# Editing a minibinder against an ArsR/SmtB family transcription factor

The target was an ArsR/SmtB family transcription factor from Oceanospirillales, and the sequence used may be just one domain of it. The binder was an arginine-rich, 90-residue minibinder.

Target sequence: MTENQLQSDTPTFGTEAARLFRCLGDSTRLSLMLLIQEQGELCVCELTEALQLSQPKISRHLAQLRQCGLVEDRRQGQWVFYRLPDSLPGWMGRVLAATAAGQARMIEPAIQRLEVMQNRPERCC

Starting binder: MSRAMRLLISYAEKALRRARRRRRRRRLGPGERALIRKIRRVAASIDRRSPDYYVIKYGSRVFIRALRSGRLRGRRAARRFLRRLRNVGQ

Modelled complex:
């Protein structure tokens, strides 16, 4: 077979947008994104409490989100906080806001658990 | 960026600055209450077919909750969300 497929000038299909949607195509990772957007930043302990999932599962999904560029971590003393990057494309911010508005029930129980959670880490700048 | 989005961002920014200055008081001041009413009007008037409909509805909820809670954590979250909104459509 010739190398016609290697000679294509078209951009690789599935670049930035498709990659980001594939990363969001998991209910846990989508919930994490909606929670982090809502709260600004969260640590693993808060996310395990909010979603009622094990710490290893939460950490694995956060690593996947970080690898695809949807979250970044911020270290402050002993704490690691996850937040949406300032470089997040504006259109992705619109997608997440629309999802939060249309699917508010998805994270409502998690938000309630965070509201009453004890011993949440103190944030500083 | 739509006019409604510009208004939301402007009102939210002003309201968060006022909330920051009142630090020790937990109750909303008159200026903050007026800005919340303006934010609500933007959300109530946005056309369901607007490409900004969900962003306006969600954003208004975020900003009002942050102002009413009086918590530093809530205001920080709202400021980060506001910064991302400023980048929308860029």
């Amino acid at each position: 077979m010739t190398e016609n497929q290697l000679q294509s000038d078209t951009p690789t299909f599935g670049t930035e947008a498709a990659r980001l949607f594939r990363c969001l195509g998991d209910s846990t990772r989508l919930s994490l994104m909606l929670l982090i957007q809502e709260q600004g930043e969260l640590c693993v302990c808060e996310l395990t409490e909010a979603l009622q999932l094990s710490q290893p599962k939460i950490s694995r999904h956060l690593a996947q989100l970080r690898q695809c560029g949807l979250v970044e971590d911020r270290r402050q003393g002993q704490w690691v906080f996850y937040r949406l990057p300032d470089s997040l494309p504006g259109w992705m911010g619109r997608v997440l806001a629309a999802t939060a508005a249309g699917q508010a029930r998805m994270i409502e129980p998690a938000i309630q658990r965070l509201e009453v959670m004890q011993n949440r880490p103190e944030r500083c700048c | 960026m739509s006019r409604a989005m510009r208004l939301l961002i402007s009102y939210a920014e002003k309201a968060l600055r006022r909330a920051r200055r009142r630090r020790r008081r937990r109750r909303l001041g008159p200026g903050e209450r007026a800005l919340i009413r303006k934010i609500r009007r933007v959300a109530a008037s946005i056309d369901r077919r607007s490409p900004d409909y969900y962003v306006i509805k969600y954003g208004s909820r975020v900003f009002i909750r942050a102002l009413r809670s009086g918590r530093l954590r809530g205001r920080r979250a709202a400021r980060r969300f506001l910064r991302r909104l400023r980048n929308v459509g860029q």

The site on the target took in a helical stretch from Gly90 to Ala101, the segment from Gln37 to Glu41, strand residues Glu72 and Arg83, the loop from Leu84 to Pro89, and the C-terminal region. Every structure and binding outcome described here was computed, not measured.

A script chose the edits, and each mutant was built from and compared with the current lead. At first this was the starting binder, which could not be placed reliably on the target. Edited positions always belong to the binder.

## Mutant 1: Tyr54 to Asp, Ser69 to Arg, Ala77 to Thr

With two edits in helix 3 and one in helix 4, the mutant ranked about level with the current lead and was not kept. Helix 3 acquired an acid and a base, but the placement stayed too uncertain to assign partners to either.

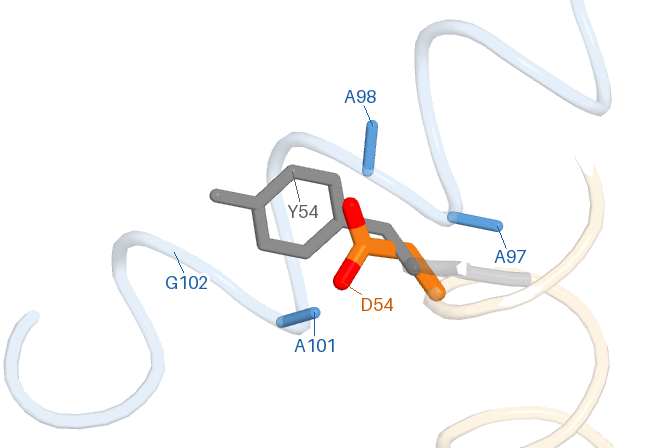
Tyr54 to Asp near target Ala97, Ala98, Ala101 and Gly102, with the old side chain gray, the new one orange and target residues blue. Each close-up shows one of several predicted models, with close polar atoms joined by dashes; the text follows the consensus of the predictions, so the two can differ.

## Mutant 2: Val55 to Asn, Arg73 to Glu

This pair ranked lower. It made a hydrophobic position in helix 3 polar and reversed a charge in the following loop. Neither design had a trustworthy pose, so contacts could not explain the drop.

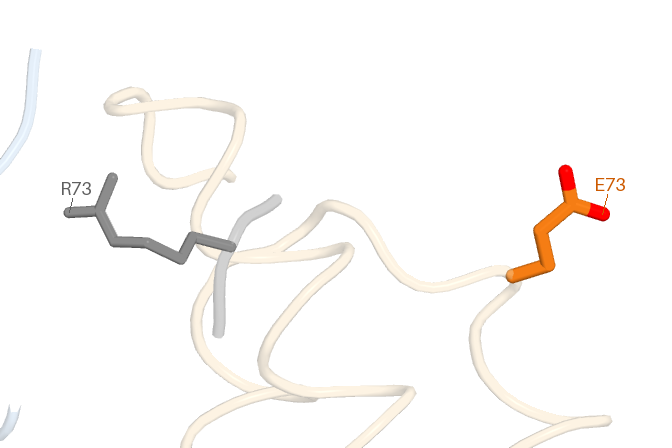
Arg73 to Glu, with the old binder laid onto the new pose and no target residue near enough to draw.

## Mutant 3: Tyr58 to Val, Arg76 to Ala

Predicted affinity was lower after these edits. An aromatic ring left helix 3 and a long basic side chain left helix 4, and the binding geometry remained unresolved.

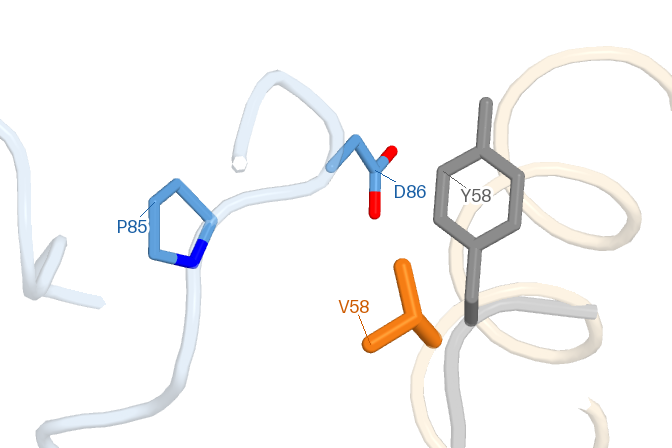
Tyr58 to Val with target Pro85 and Asp86, the old binder laid onto the new pose.

## Mutant 4: Arg76 to Phe, Ala77 to His, Arg83 to Met

These three helix 4 edits gave a lower rank. Trading positive charge for hydrophobic and aromatic groups produced no credible interface.

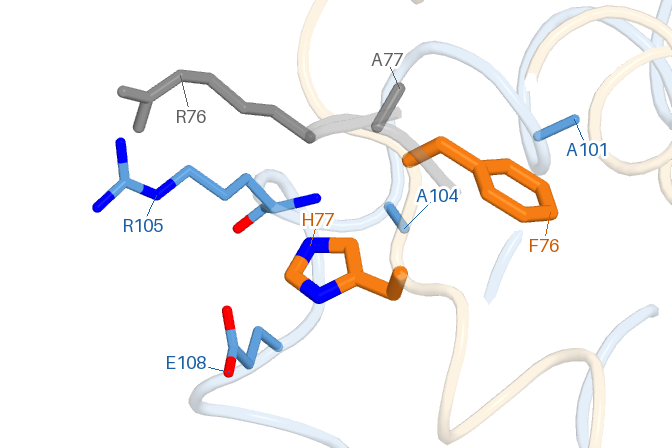
Ala77 to His and Arg76 to Phe with target Ala101, Ala104, Arg105 and Glu108, the old binder laid onto the new pose.

## Mutant 5: Arg25 to Ala, Tyr54 to Asp, Tyr58 to Val

The combination ranked below the current lead. It removed a loop arginine and two tyrosines a turn apart on helix 3, and again there was no dependable pose to interpret.

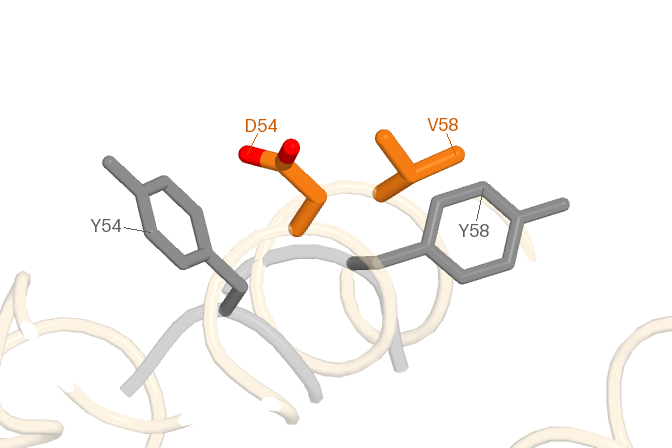
Tyr58 to Val and Tyr54 to Asp, with the old binder laid onto the new pose and no target residue in range.

## Mutant 6: Arg73 to Tyr, Arg76 to Ile, Ala77 to Asn

Reworking the start of helix 4 and the loop before it lowered predicted affinity. Two arginines became bulky neutral residues, with no identifiable partners on the target.

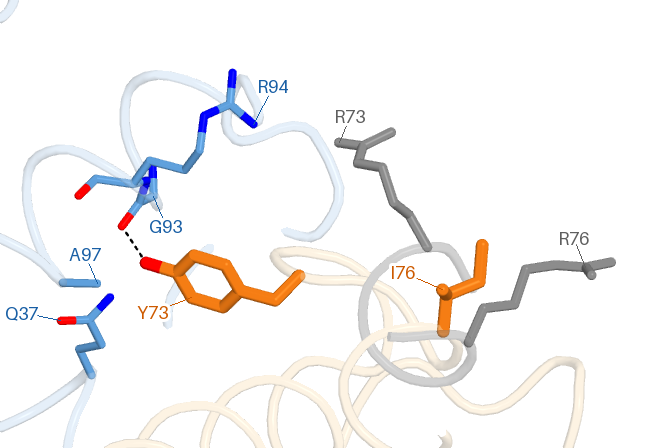
Arg73 to Tyr and Arg76 to Ile with target Gln37, Gly93, Arg94 and Ala97, the old binder laid onto the new pose.

## Mutant 7: Asp52 to Gln, Val55 to Ser

This mutant ranked lower. The beginning of helix 3 lost a negative charge and a small hydrophobic group, but the uncertain placement left their roles unclear.

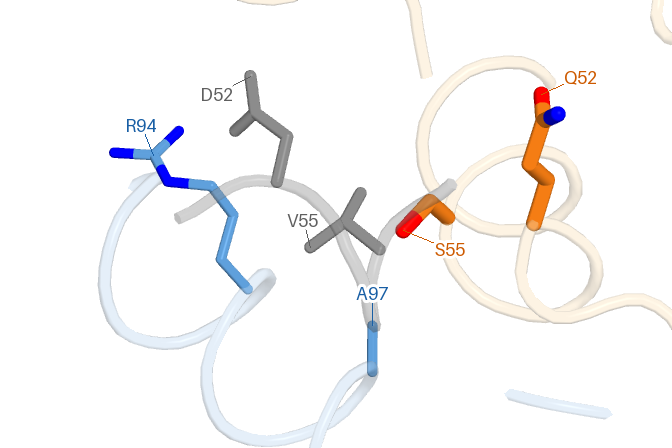
Val55 to Ser and Asp52 to Gln near target Arg94 and Ala97.

## Mutant 8: Pro51 to Asp, Tyr58 to Arg, Val62 to Asp

Predicted affinity fell with these edits. All three put charges at neutral positions, one in the loop before helix 3 and two along the helix, and no defined binding mode emerged.

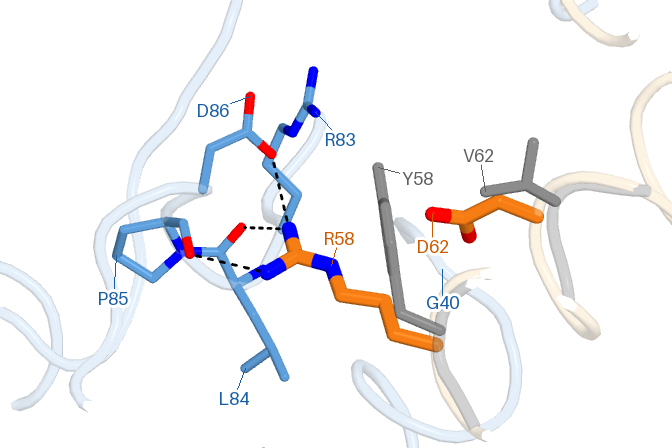
Tyr58 to Arg and Val62 to Asp with target Gly40 and Arg83 to Asp86, the old binder laid onto the new pose.

## Mutant 9: Tyr54 to Glu, Arg65 to Asn, Asn87 to Tyr

The result was a lower rank. Helix 3 became less positive and helix 4 gained an aromatic ring, while the binder's position stayed in doubt.

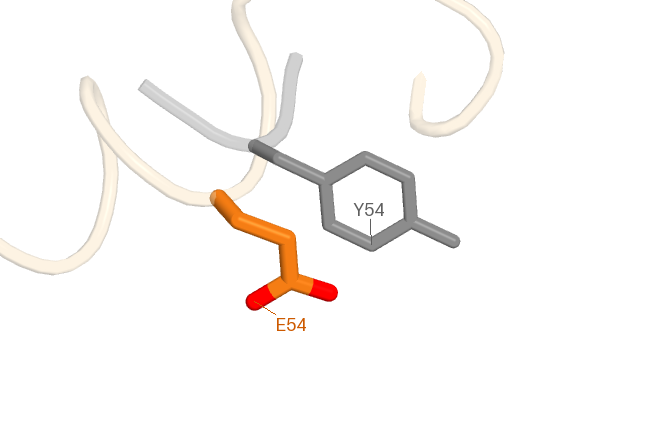
Tyr54 to Glu, with the old binder laid onto the new pose and no target residue close enough to show.

## Mutant 10: Asp52 to His, Val62 to Leu, Arg80 to Asn

This set had lower predicted affinity. It removed an acid from helix 3 and a base from helix 4, and lengthened the hydrophobic side chain at 62. No reliable contacts were available to explain the result.

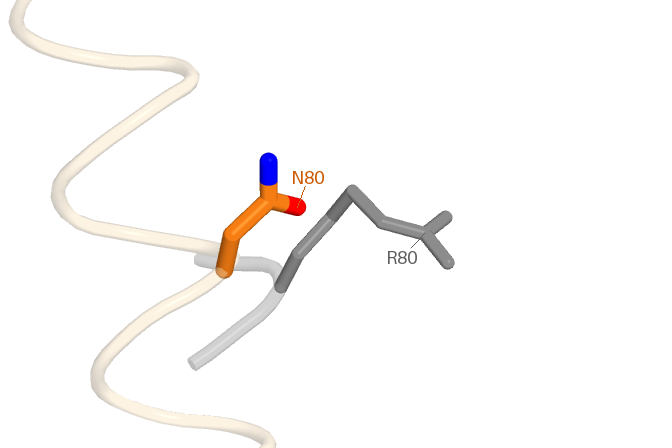
Arg80 to Asn, with the old binder laid onto the new pose and no nearby target residue to draw.

## Mutant 11: Val62 to Ala, Arg84 to Tyr, Val88 to Ala

These edits ranked lower, leaving the starting binder as the current lead. Trimming a valine in each of helices 3 and 4 and swapping a helix 4 arginine for a ring did not settle the pose.

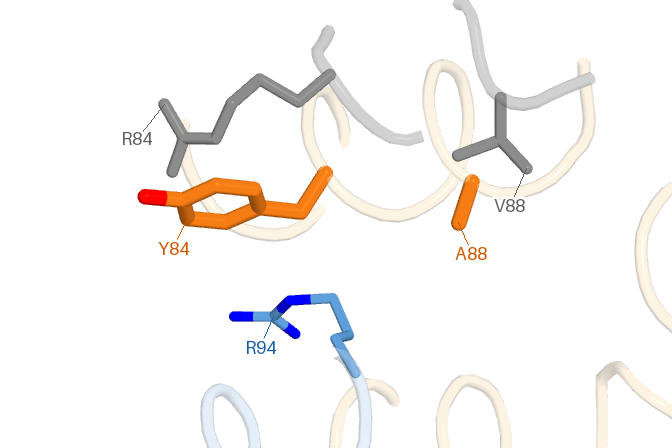
Arg84 to Tyr and Val88 to Ala with target Arg94, the old binder laid onto the new pose.

## Mutant 12: Ala19 to Val, Tyr54 to Asp, Ser69 to Arg

This mutant ranked far higher and became the current lead, with all three edits carried forward. The binder now had a defined pose. In helix 3, Asp54 rested against target Ala98 and Arg69 grazed target Gln39. Val19, in helix 1, made no lasting contact with the target.

These modest contacts did not explain so large a gain. Mutant 1 had carried the same helix 3 edits without benefit, so the difference lay in having Val19, lacking Thr77, or both. Val19 may have acted indirectly through the binder's fold.

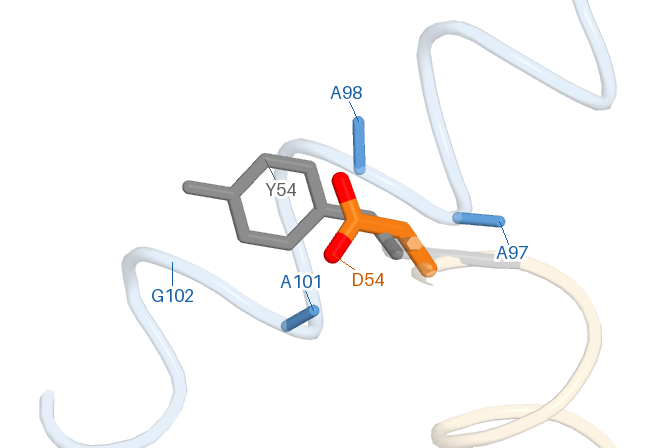
Tyr54 to Asp beside target Ala97, Ala98, Ala101 and Gly102.

## Mutant 13: Arg73 to Lys, Arg76 to Lys, Arg83 to Met

Predicted affinity was far lower. In the current lead, binder Arg76 and Arg83 in helix 4 formed salt bridges with target Glu41 and Asp86, respectively. Binder Arg73 lay against target Arg120 and Arg123 despite their like charge, and Arg76 was also close to target arginines.

The mutant could no longer be placed reliably. Lysine keeps the charge but lacks arginine's flat, hydrogen-bonding guanidinium group, and methionine cannot form a salt bridge. Either kind of loss could have contributed.

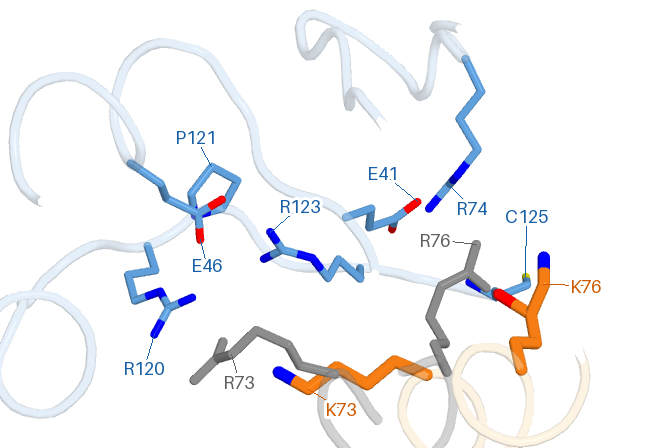
Arg76 to Lys and Arg73 to Lys among target Glu41, Glu46, Arg74, Arg120, Arg123 and Cys125.

## Mutant 14: Arg76 to Trp, Asn87 to Pro, Val88 to Leu

This helix 4 mutant ranked far lower and lost its defined pose. Besides the Arg76 salt bridge, the current lead had a hydrogen bond from binder Asn87 to the backbone of target Asp86, and binder Val88 nestled against target Gly93 and Arg94. Proline may have distorted the helix end, or the larger tryptophan and leucine may have fitted poorly.

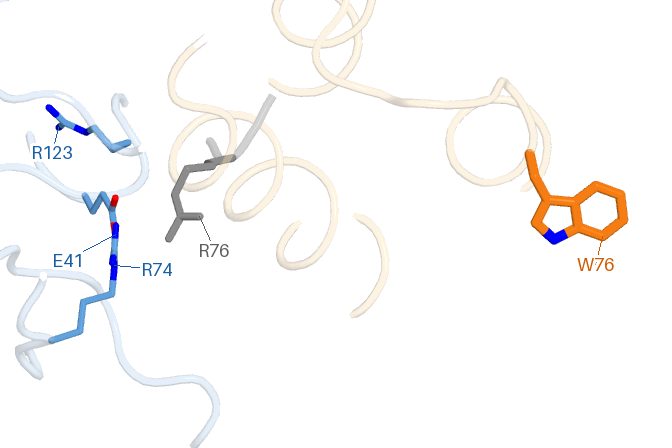
Arg76 to Trp with target Glu41, Arg74 and Arg123, the mutant laid onto the earlier design's pose.

## Mutant 15: Gly59 to Tyr, Val62 to Ile, Arg76 to Ala

Predicted affinity was higher, and this mutant became the current lead. In helix 3, Gly59 had made no steady contact, whereas Tyr59 brushed target Gln37 and Ala97. Ile62 lay against target Glu38, as valine had. Ala76 gave up the salt bridge to target Glu41 and only skimmed target Cys125. Elsewhere, binder Phe81 settled against target Gln39 and Gly40, while binder Leu72 and Arg73 lost their packing with target Arg123.

The Glu41 bridge was therefore dispensable in this combination, perhaps because Arg76 had also pressed a positive charge close to target Arg74, Arg83 and Arg123. Replacing glycine may also have steadied helix 3. No edit could be credited alone.

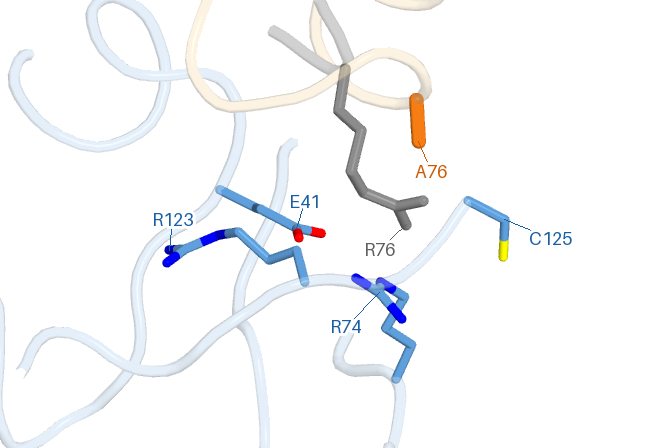
Arg76 to Ala near target Glu41, Arg74, Arg123 and Cys125.

## Mutant 16: Arg73 to Gln, Arg84 to Tyr

The pair ranked far below the current lead, and its placement was uncertain. Binder Arg84 in helix 4 had hydrogen-bonded to the backbone of target Gln37 and lain against that residue and target Leu84. A rigid tyrosine may have been unable to reproduce that fit. Gln73 removed a positive charge near target Arg120 and Arg123, but any relief did not rescue the mutant.

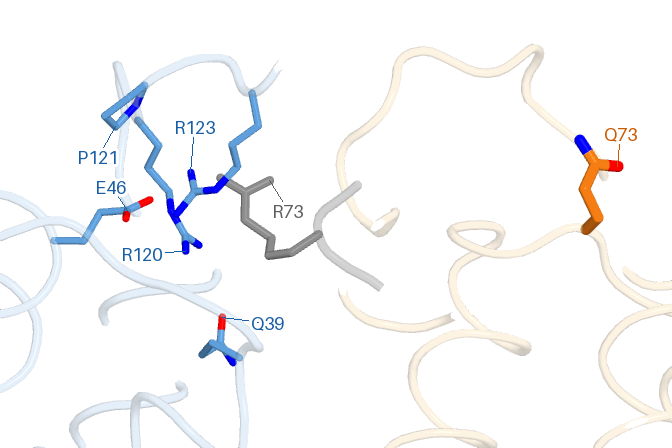
Arg73 to Gln with target Gln39, Glu46, Arg120, Pro121 and Arg123, the mutant laid onto the earlier design's pose.

## Mutant 17: Tyr58 to Ser, Arg61 to Lys, Arg73 to Gln

Predicted affinity dropped sharply, and the pose was again unresolved. In helix 3, Tyr58 had covered target Gln37, Ala97 and Ala100 and hydrogen-bonded to target Glu38, with which binder Arg61 formed a salt bridge. Serine offers little to a nonpolar patch, and lysine may have held the acid less well. Gln73, shared with mutant 16, could also have been responsible.

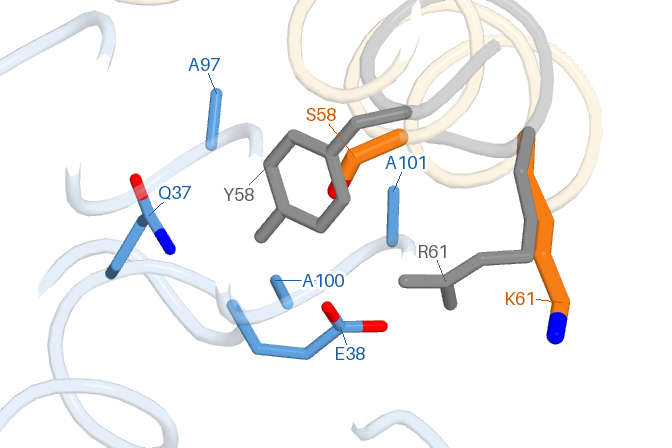
Tyr58 to Ser and Arg61 to Lys with target Gln37, Glu38, Ala97, Ala100 and Ala101, the mutant laid onto the earlier design's pose.

## Mutant 18: Tyr58 to Val, Gln90 to Ala

This mutant ranked far higher and took over as the current lead. Val58 gave up tyrosine's hydrogen bond to target Glu38 and sat against target Ala97 and Ala101. At the binder's C-terminus, Ala90 lightly touched target Arg94, where glutamine had made no steady contact. Binder Ile62 now reached target Gln37, and binder Arg84 bonded to the backbone of target Leu84. Binder Phe81 lost its target contacts, Val88 lost its packing with target Arg94, and Arg71 came near the like charge of target Arg123.

A compact hydrophobic side chain plausibly suited the alanine patch better than a large ring or polar serine, though Ala90 may have shared in the gain. Val58 had not rescued mutants 3 and 5, so any benefit seemed to depend on the rest of the sequence.

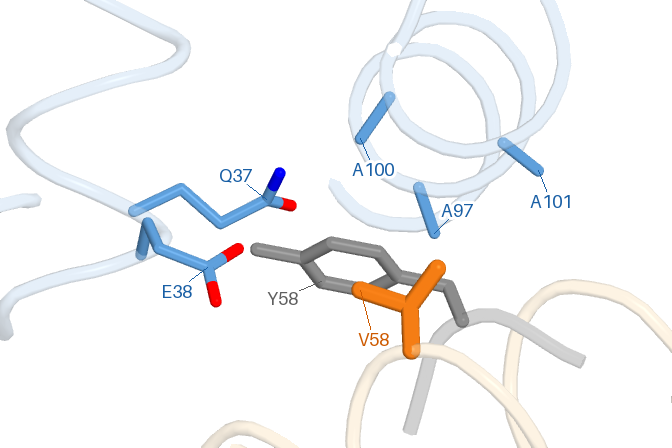
Tyr58 to Val facing target Gln37, Glu38, Ala97, Ala100 and Ala101.

## Mutant 19: Arg80 to Asp, Ala90 to Asp

Predicted affinity was far lower, and the edits were dropped. Binder Arg80 in helix 4 had formed salt bridges with target Glu72 and Asp86, bonded to the backbone of target Leu84, and lain against target Arg83. Asp80 merely grazed target Gly40, and Asp90 made no lasting contact. The pose shifted, binder Arg84 lost its bonds to the backbone of target Leu84 and Pro85, and binder Arg73 moved close to target Arg120 and Arg123. Reversing the charge beside the target's acids was the likeliest cause, although it was not tested alone.

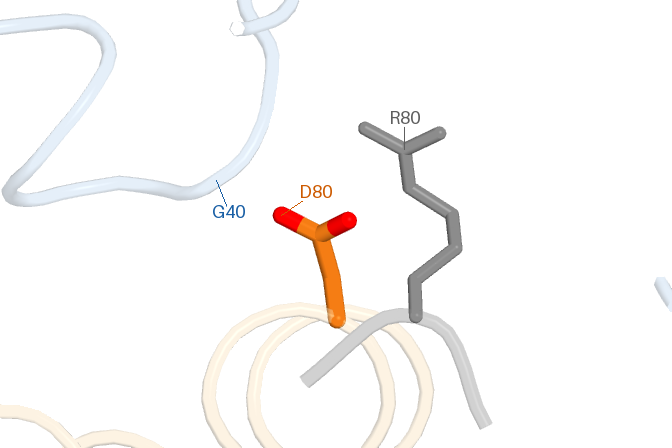
Arg80 to Asp with target Gly40, the old binder laid onto the new pose.

## The final design and what the target wants

Mutant 18 was the best overall, ranking far higher than the start with a confidently predicted interface. It carried Val19, Asp54, Val58, Tyr59, Ile62, Arg69, Ala76 and Ala90.

Final binder: MSRAMRLLISYAEKALRRVRRRRRRRRLGPGERALIRKIRRVAASIDRRSPDYDVIKVYSRIFIRALRRGRLRGRAAARRFLRRLRNVGA

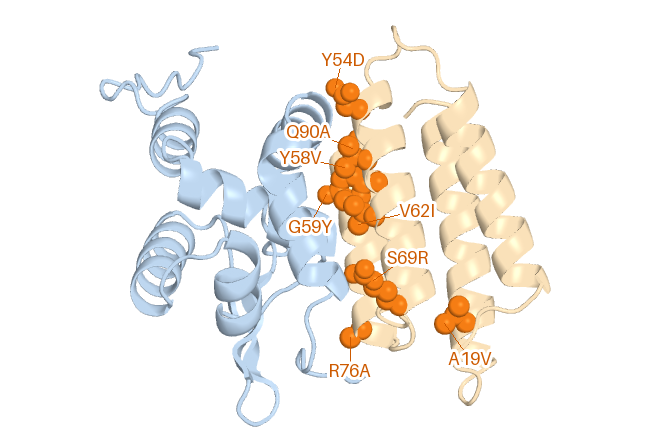
The whole final complex, with the target pale blue, the binder pale orange and side chains that differ from the start as orange spheres.

Edits always came in groups, so the role of any one position remained an inference. Along binder helix 3, the predictions favored compact side chains against the target's alanine-rich helix: Val58 on target Ala97 and Ala101, Asp54 on target Ala98 and Ala101, and Val55 on target Arg94, which also formed a salt bridge with binder Asp52. Further along, hydrophobic Ile62 covered target Gln37 and Glu38, binder Arg61 and Arg65 paired with that glutamate, and binder Arg69 and Arg71 hydrogen-bonded to target Gln39.

On helix 4, the predictions favored long basic side chains: Arg80 for target Glu72 and Asp86, and Arg84 for the backbone of target Leu84 and Pro85. Polar Asn87 bonded to the backbone of target Leu88, compact Val88 lay on target Gly93, and a small alanine sufficed at binder position 76.

The predictions argued against an acid at binder position 80 and, less directly, against serine at 58, tyrosine at 84 and proline at 87. Every mutant that replaced binder Arg73 also ranked lower, for reasons the contacts did not settle, so the predictions favored leaving it in place.